Mutating a nanobody against bovine peptidoglycan recognition protein 1

The target was the N-acetylmuramoyl-L-alanine amidase domain of peptidoglycan recognition protein 1 from Bos taurus.

Target sequence: QPVRYVVVSHTAGSVCNTPASCQRQAQNVQYYHVRERGWCDVGYNFLIGEDGLVYEGRGWNTLGAHSGPTWNPIAIGISFMGNYMHRVPPASALRAAQSLLACGAARGYLTPNYEVKGHRDVQQTLSPG

Starting nanobody, numbered sequentially along the chain: QVQLVESGGGLVQAGGSLRLSCAASGFTSSNYDMAWFRRAPGKEREFVAAIIVSLDSTFYTDSVKGRFTISRDHAKNTVSLQMNSLRPEDTAVYYCAAEEDDYGGGEESDYWGQGTRVTVSA

Predicted starting complex, target first:
């Protein structure tokens, strides 16, 4: 029942660094996924802003649409709000992600030895141990 | 142009068995992941089983564990779903799905077959 894998990505869109702008940006990403992709909700399980806060997408208990049909059923998808093709998310965002994953493991949503998949620059930072 | 073609569906009595196949073509490598989904009338498509190459592992939804087995034949470039101890609740159109790209980057790229109907009579 607990999920073993976490897939990390980014929205490749605008950055936000305040709670107000990040709440608005999470809503914009949701609107895009519903309007342009025809989904019922945002594809990510969680989104993370440079404000250091976590925004719930589909949450821990709902199948995501973040990594394709083979990975979505076995992984939690988290997405940094911004474009990180050429830079690592800032410490505030990484700490928020670390706290989210630690909470997920503590509450039994993730296995204690969960594995982070995605860009190598973030895998080490977010892995347990 | 990737193509996925399901076969093996049909009518079977409860307790019986069927073997579904998904033939894959058009991939640029043999390193692709495969999954089976199903959709019962009036319901949303639900995950059934997956085979993930990078993990060398198979995964199943709880309701089919111990009854269904997903396997891959690299020589024939097919993925199969052996379905044993079938129940009326397994009645659905079964779809295979595949993804060639790795999970990184967050963008969804998927391919789906047209489906094969499985009917399990009481």

Every structure and binding outcome here is a computed prediction, not a measurement.

The first variant was F59→L in the binder's CDR2, where the phenylalanine lay against target Y5 and I74. Under this mutation, the interface was predicted to become far weaker than in the starting design, which remained the parent. The model could not place the variant reliably, so its contacts were uncertain. Leucine is also hydrophobic, which suggests that the ring's size or flat shape mattered.

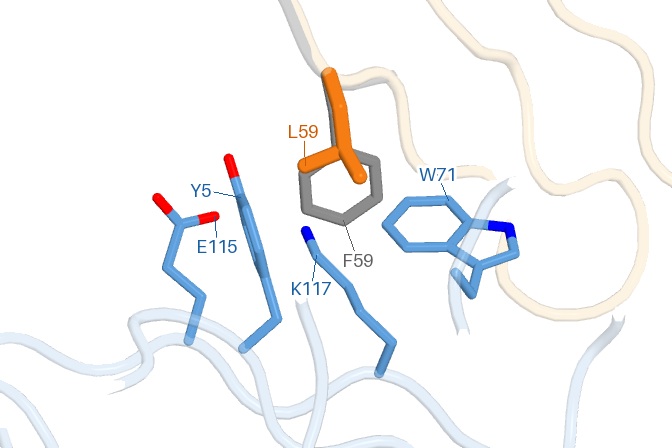
F59→L with the old binder overlaid on the new pose, showing the old side chain in gray, the new one in orange, and target Y5, W71, E115 and K117 in blue. These views use one predicted model apiece and draw its polar contacts as dashes; the text follows the consensus of the predictions, so the two can differ.

I52→Q changed a CDR2 residue nestled against target T70, W71 and I74. This one seemed to hurt predicted binding badly and was dropped. No dependable binding geometry emerged. A polar amide was probably a poor substitute for a branched hydrocarbon on that largely nonpolar patch.

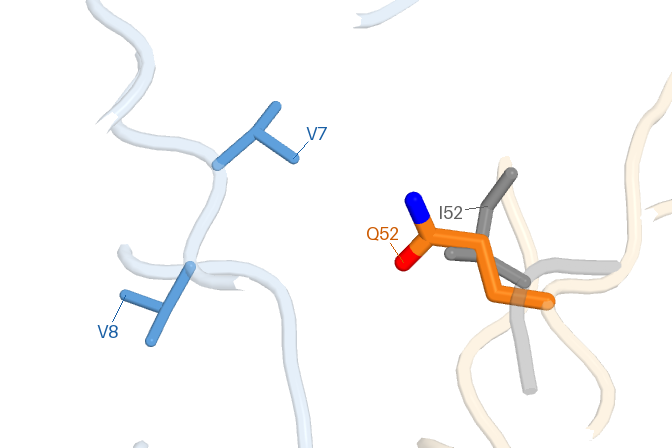
I52→Q with target V7 and V8, the old binder superimposed on the new pose.

In CDR1, D33→W replaced an aspartate that touched target T70 and hydrogen-bonded to target W71. As modeled, the swap appeared to impair binding severely, and the parent stayed. The variant had no trustworthy placement, though a bulky indole may simply not have fitted where the short aspartate sat.

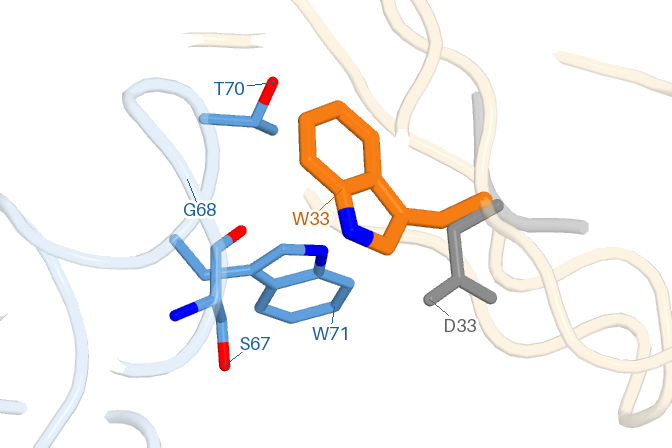
D33→W with target S67, G68, T70 and W71, the old binder overlaid on the new pose.

E99→Y altered a CDR3 glutamate that only grazed the target loop from S67 to T70. As a variant of the parent, it was a far weaker predicted binder and was set aside. Its position on the target was unresolved. One possible reading is that a rigid aromatic ring needed more room than this loop allowed.

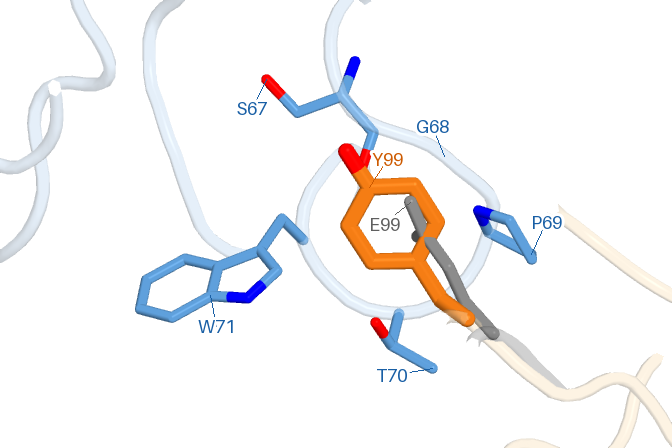
E99→Y beside target S67, G68, P69, T70 and W71.

S54→H enlarged a CDR2 serine that made only glancing contact with target W71. As for binding, the variant was predicted to hold the target much more loosely, so it was not kept. No convincing complex formed in the model, and the serine's faint contact did not explain so large a loss.

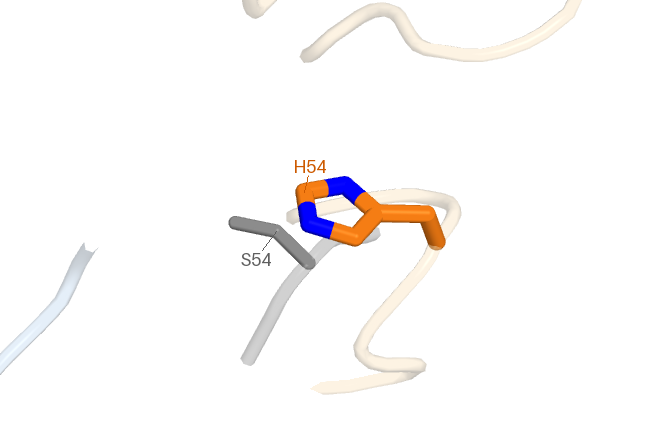
S54→H with the old binder overlaid on the new pose and no target residue near enough to draw.

S30→D put a negative charge on a CDR1 position that had no consistent contact with the target. With this mutation, the computed interface became far weaker, leaving the parent unchanged. The binding geometry was again uncertain, and the contacts offered no explanation.

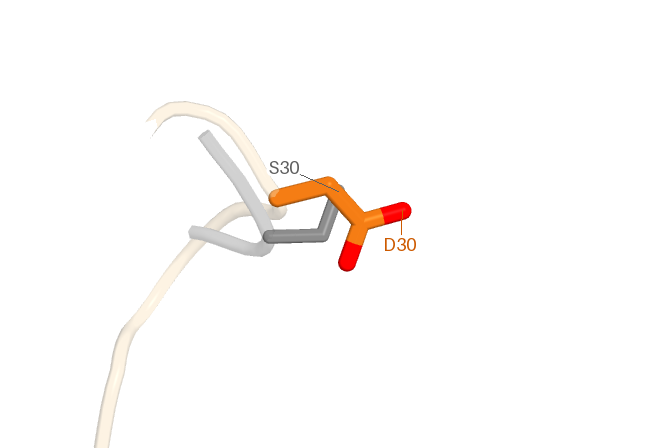
S30→D, with no target residue close enough to show.

Y103→I changed a CDR3 tyrosine that rested on target V7, W71, K117 and G118. The mutation seemed to help predicted binding, and this variant became the parent. Isoleucine kept V7, W71 and K117 while giving up G118. A compact hydrophobic group likely fitted better among the valine, the indole and the hydrocarbon stem of the lysine.

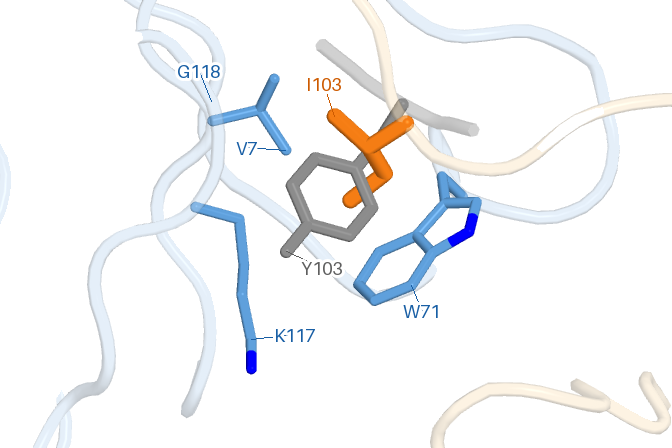
Y103→I among target V7, W71, K117 and G118.

I103→W then put a large ring system in place of that isoleucine, next to target V7, W71 and K117. In the model it appeared to impair binding, so I103 stayed. Tryptophan retained those neighbors and reached target S67, G118 and V122. Binder D102 also met target W71, while binder E107 touched target A65 and hydrogen-bonded to the G68 backbone. The footprint grew without benefit, and since tyrosine also trailed isoleucine, aromatic bulk probably fitted this site less well.

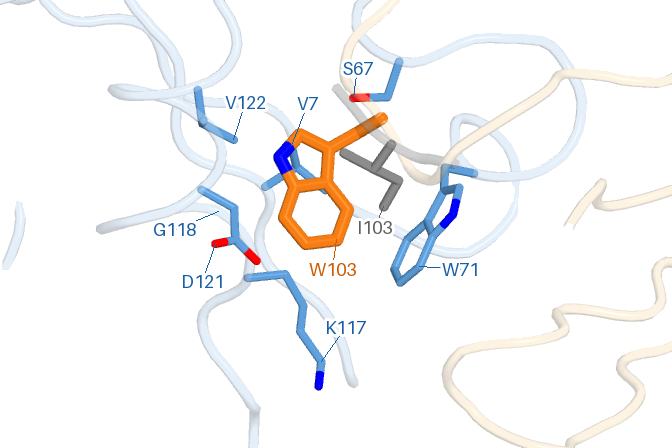
I103→W with target V7, S67, W71, K117, G118, D121 and V122.

E108→Q removed a charge from CDR3. The glutamate had formed a salt bridge with target R37 in the starting design but had no persistent partner in the current parent. Relative to that parent, the variant was a slightly weaker predicted binder and was not retained. Glutamine found no lasting partner either. Elsewhere, binder E99 packed against target T70, the binder's G104 backbone hydrogen-bonded to target H119, and binder E107 to target H33. These gains did not account for the small decline.

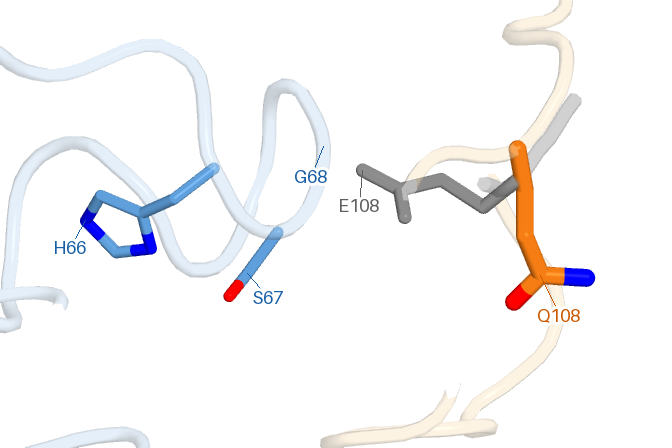
E108→Q shown with target H66, S67 and G68.

E99→D shortened the CDR3 glutamate, which by now touched target G68 and hydrogen-bonded to target T70. On this binder, the change was predicted to give a tighter hold, and it joined I103 in the parent. Aspartate sat against target P69 instead. The shorter acid may have been easier to accommodate beside the loop, consistent with the poor result for tyrosine.

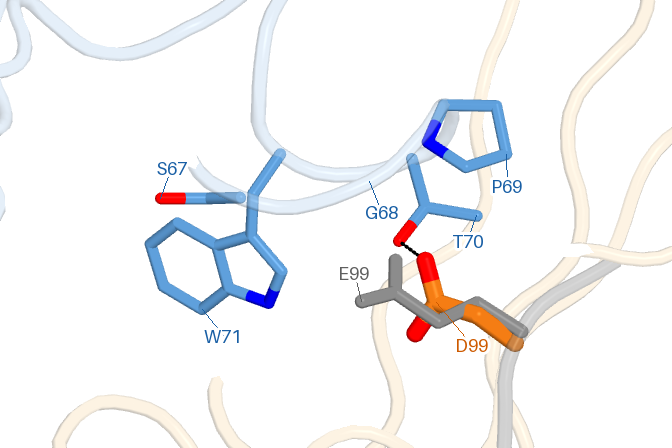
E99→D beside target S67, G68, P69, T70 and W71.

G104→Y added a side chain to a CDR3 glycine that just brushed target G118. Under this mutation, the modeled interface became weaker, and glycine was kept. Tyrosine contacted target V8, S9, G118 and H119 and hydrogen-bonded to the V8 and H119 backbones. Binder D99 gained contact with target G68 and T70, including a bond to the T70 backbone, but binder I103 lost target K117. Fitting the ring may have disturbed its neighbor or cost the loop a shape that glycine adopts easily.

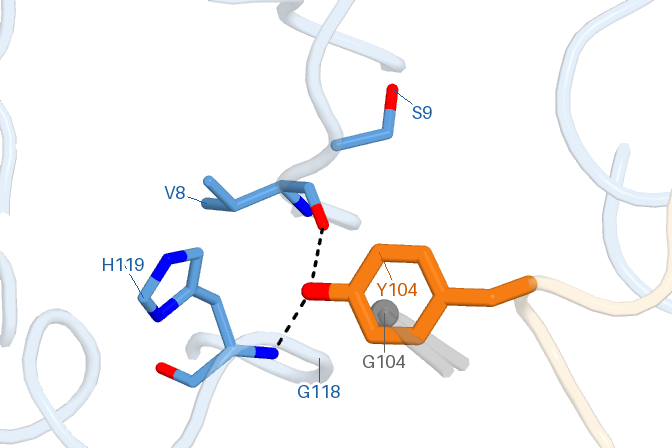
G104→Y with target V8, S9, G118 and H119, the old binder superimposed on the new pose.

D99→S exchanged the CDR3 aspartate lying against target P69 for a small neutral residue. It seemed to hurt binding in the prediction, so D99 remained. Serine only skimmed target G68, P69 and T70, although binder E107 picked up packing and a salt bridge with target R37. Smallness alone was apparently not enough at position 99, where aspartate's reach or charge probably contributed.

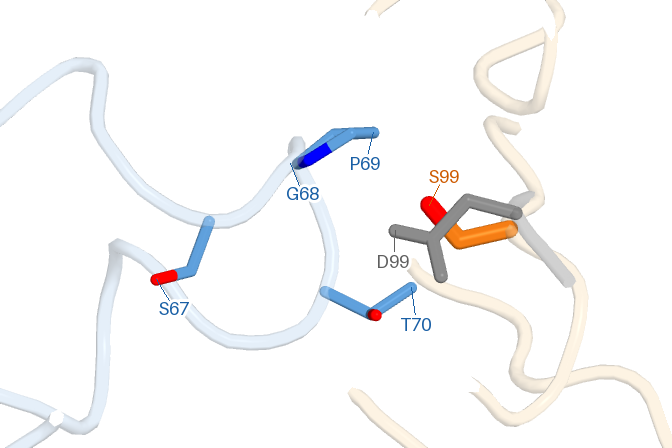
D99→S beside target S67, G68, P69 and T70.

D33→M replaced the CDR1 aspartate, still in contact with target T70, with a longer nonpolar chain. The modeled substitution appeared to impair binding greatly and was discarded. It yielded no reliable complex to inspect. Together with the tryptophan result, this suggested that the position suited neither extra size nor hydrophobicity.

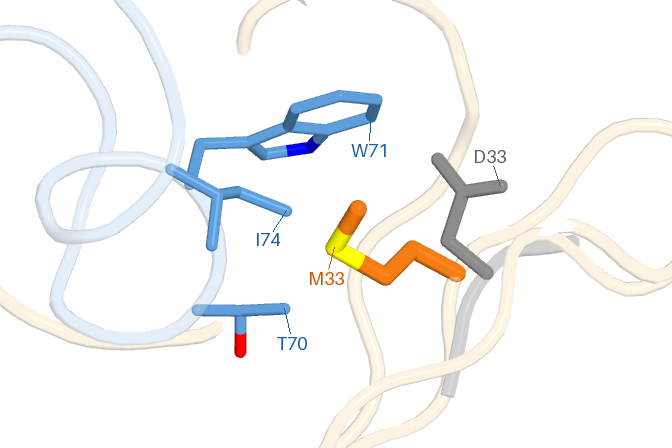
D33→M with target T70, W71 and I74, the old binder overlaid on the new pose.

G106→P changed a CDR3 glycine that had no stable contact with the target. Compared with the parent, the variant was a far stronger predicted binder, and it was carried forward with I103 and D99. Proline tucked against target H33, W39, Y44 and H66, and its backbone hydrogen-bonded to target R37. Binder D99 gained target G68 and a hydrogen bond to the T70 backbone, and binder G104 bonded backbone to backbone with target S67. Proline rings pack well on aromatic side chains, and this one may also have stiffened CDR3 in a useful shape.

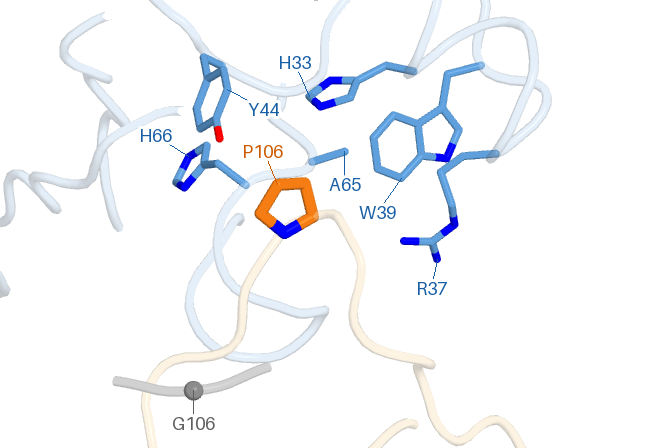
G106→P with target H33, R37, W39, Y44, A65 and H66, the old binder superimposed on the new pose.

F59→L came up again in this new parent, where the CDR2 ring still covered target Y5 and I74. Here the variant was expected to bind much more loosely, and F59 was retained. The model again failed to settle on a placement, suggesting that the added CDR3 contacts could not make up for the missing ring.

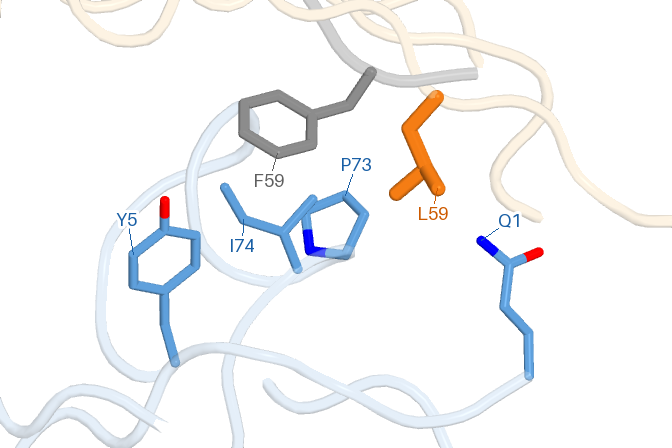
F59→L with target Q1, Y5, P73 and I74.

P106→A removed the CDR3 proline that lay against target H33, W39, Y44 and H66 and bonded through its backbone to R37. With alanine, the predicted interface became far weaker, so proline stayed. Alanine held no regular contact, and the backbone hydrogen bonds from binder G104 to target S67 and binder E108 to target R37 disappeared. Binder D99 traded packing on target G68 for T70, while binder E107 gained target H66 and a salt bridge to R37. Since neither glycine nor alanine engaged the aromatic patch, proline's ring and restricted backbone were the likely cause of its advantage.

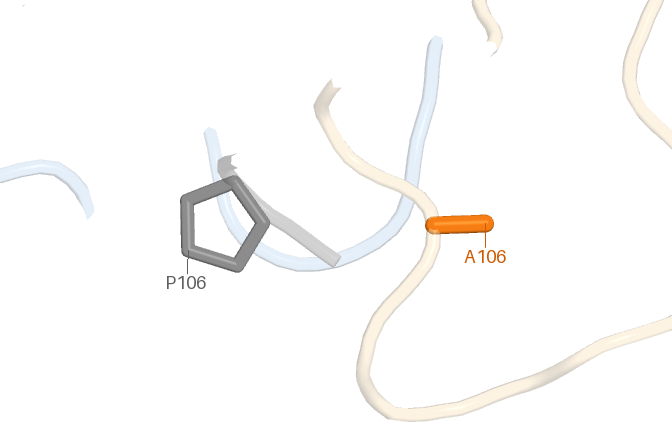
P106→A with the old binder overlaid on the new pose and no target residue within drawing range.

I103→D placed a charge where the CDR3 isoleucine met target V7, W71 and K117. This seemed to hurt computed binding severely and was not adopted. Aspartate kept only a faint touch on W71, and binder D99 lost target G68, P69 and its bond to the T70 backbone. New contacts from binder G104 to target S67, and from binder E107 to target S67 and G68, did not compensate. Despite the nearby lysine, the site apparently favored nonpolar packing, perhaps because stripping water from a carboxylate is costly.

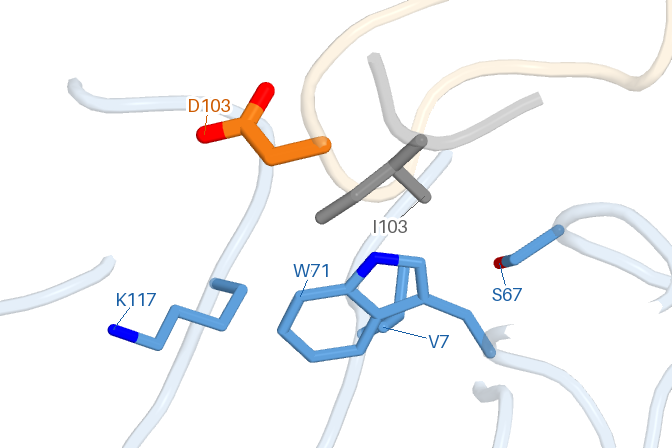
I103→D with target V7, S67, W71 and K117.

D33→N swapped the CDR1 aspartate on target T70 for a neutral residue of similar shape. As modeled, it appeared to impair binding, and D33 was kept. Asparagine still touched T70 and added a hydrogen bond to it. Binder D99, D101 and P106 gained contacts with target T70, W71 and A12, respectively. However, binder I103 lost target V7, binder P106 lost target H33, and binder G104 lost its backbone bond to target S67. Aspartate's charge may therefore have helped to position CDR3.

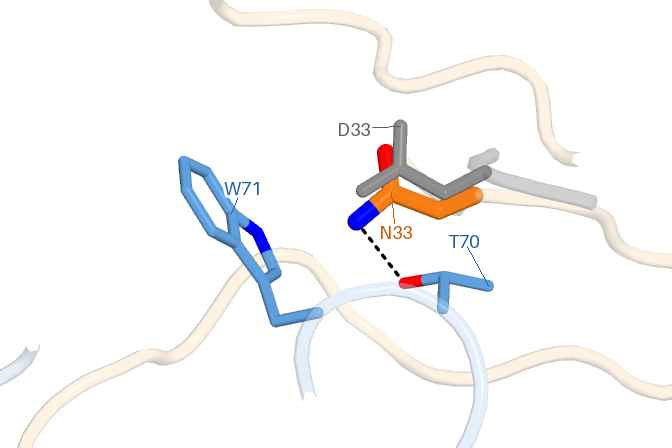
D33→N beside target T70 and W71.

The best design overall carried E99→D, Y103→I and G106→P, all in CDR3. It was predicted to bind far better than the starting nanobody, and its interface was modeled with confidence.

Final sequence: QVQLVESGGGLVQAGGSLRLSCAASGFTSSNYDMAWFRRAPGKEREFVAAIIVSLDSTFYTDSVKGRFTISRDHAKNTVSLQMNSLRPEDTAVYYCAADEDDIGGPEESDYWGQGTRVTVSA

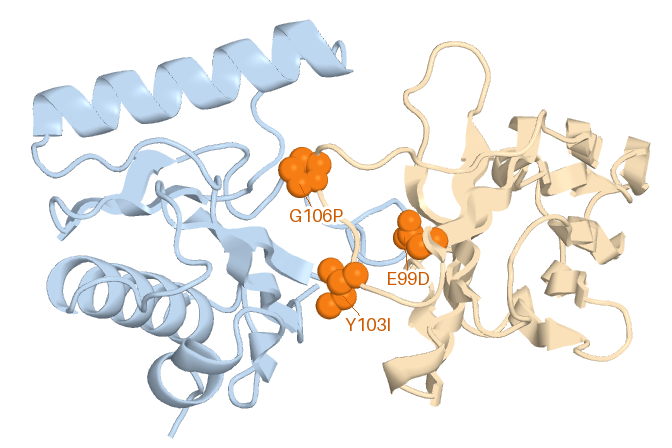
The whole final complex, with the target in pale blue, the binder in pale orange and the side chains changed from the start as orange spheres.

Taken together, the predictions favored a binder that closely cradled the target loop from S67 to I74. In the final model, binder F37, A97, D110 and W112 surrounded target P69, binder A35 met target T70, and binder F37 and F47 met target P73, though none of these positions was varied. Along the same loop, a short acidic side chain did best at binder positions 33 and 99. CDR2 supplied hydrophobic cover for target Y5, W71 and I74 through I52, L55 and F59, with a nonpolar residue preferred at 52 and an aromatic ring at 59. In CDR3, the predictions favored a compact hydrophobe at 103 against target V7, W71 and K117, glycine at 104, and especially proline at 106 against target H33, W39, Y44 and H66.

They disfavored large side chains at binder positions 33, 99 and 104, polar or charged replacements at 52 and 103, and the loss of either ring at 59 or 106. Histidine at 54 and aspartate at 30 also fared badly, for unclear reasons. Extra contacts alone were a poor guide, since aromatics at 103 and 104 touched more of the target yet gave weaker predicted binding than the smaller residues.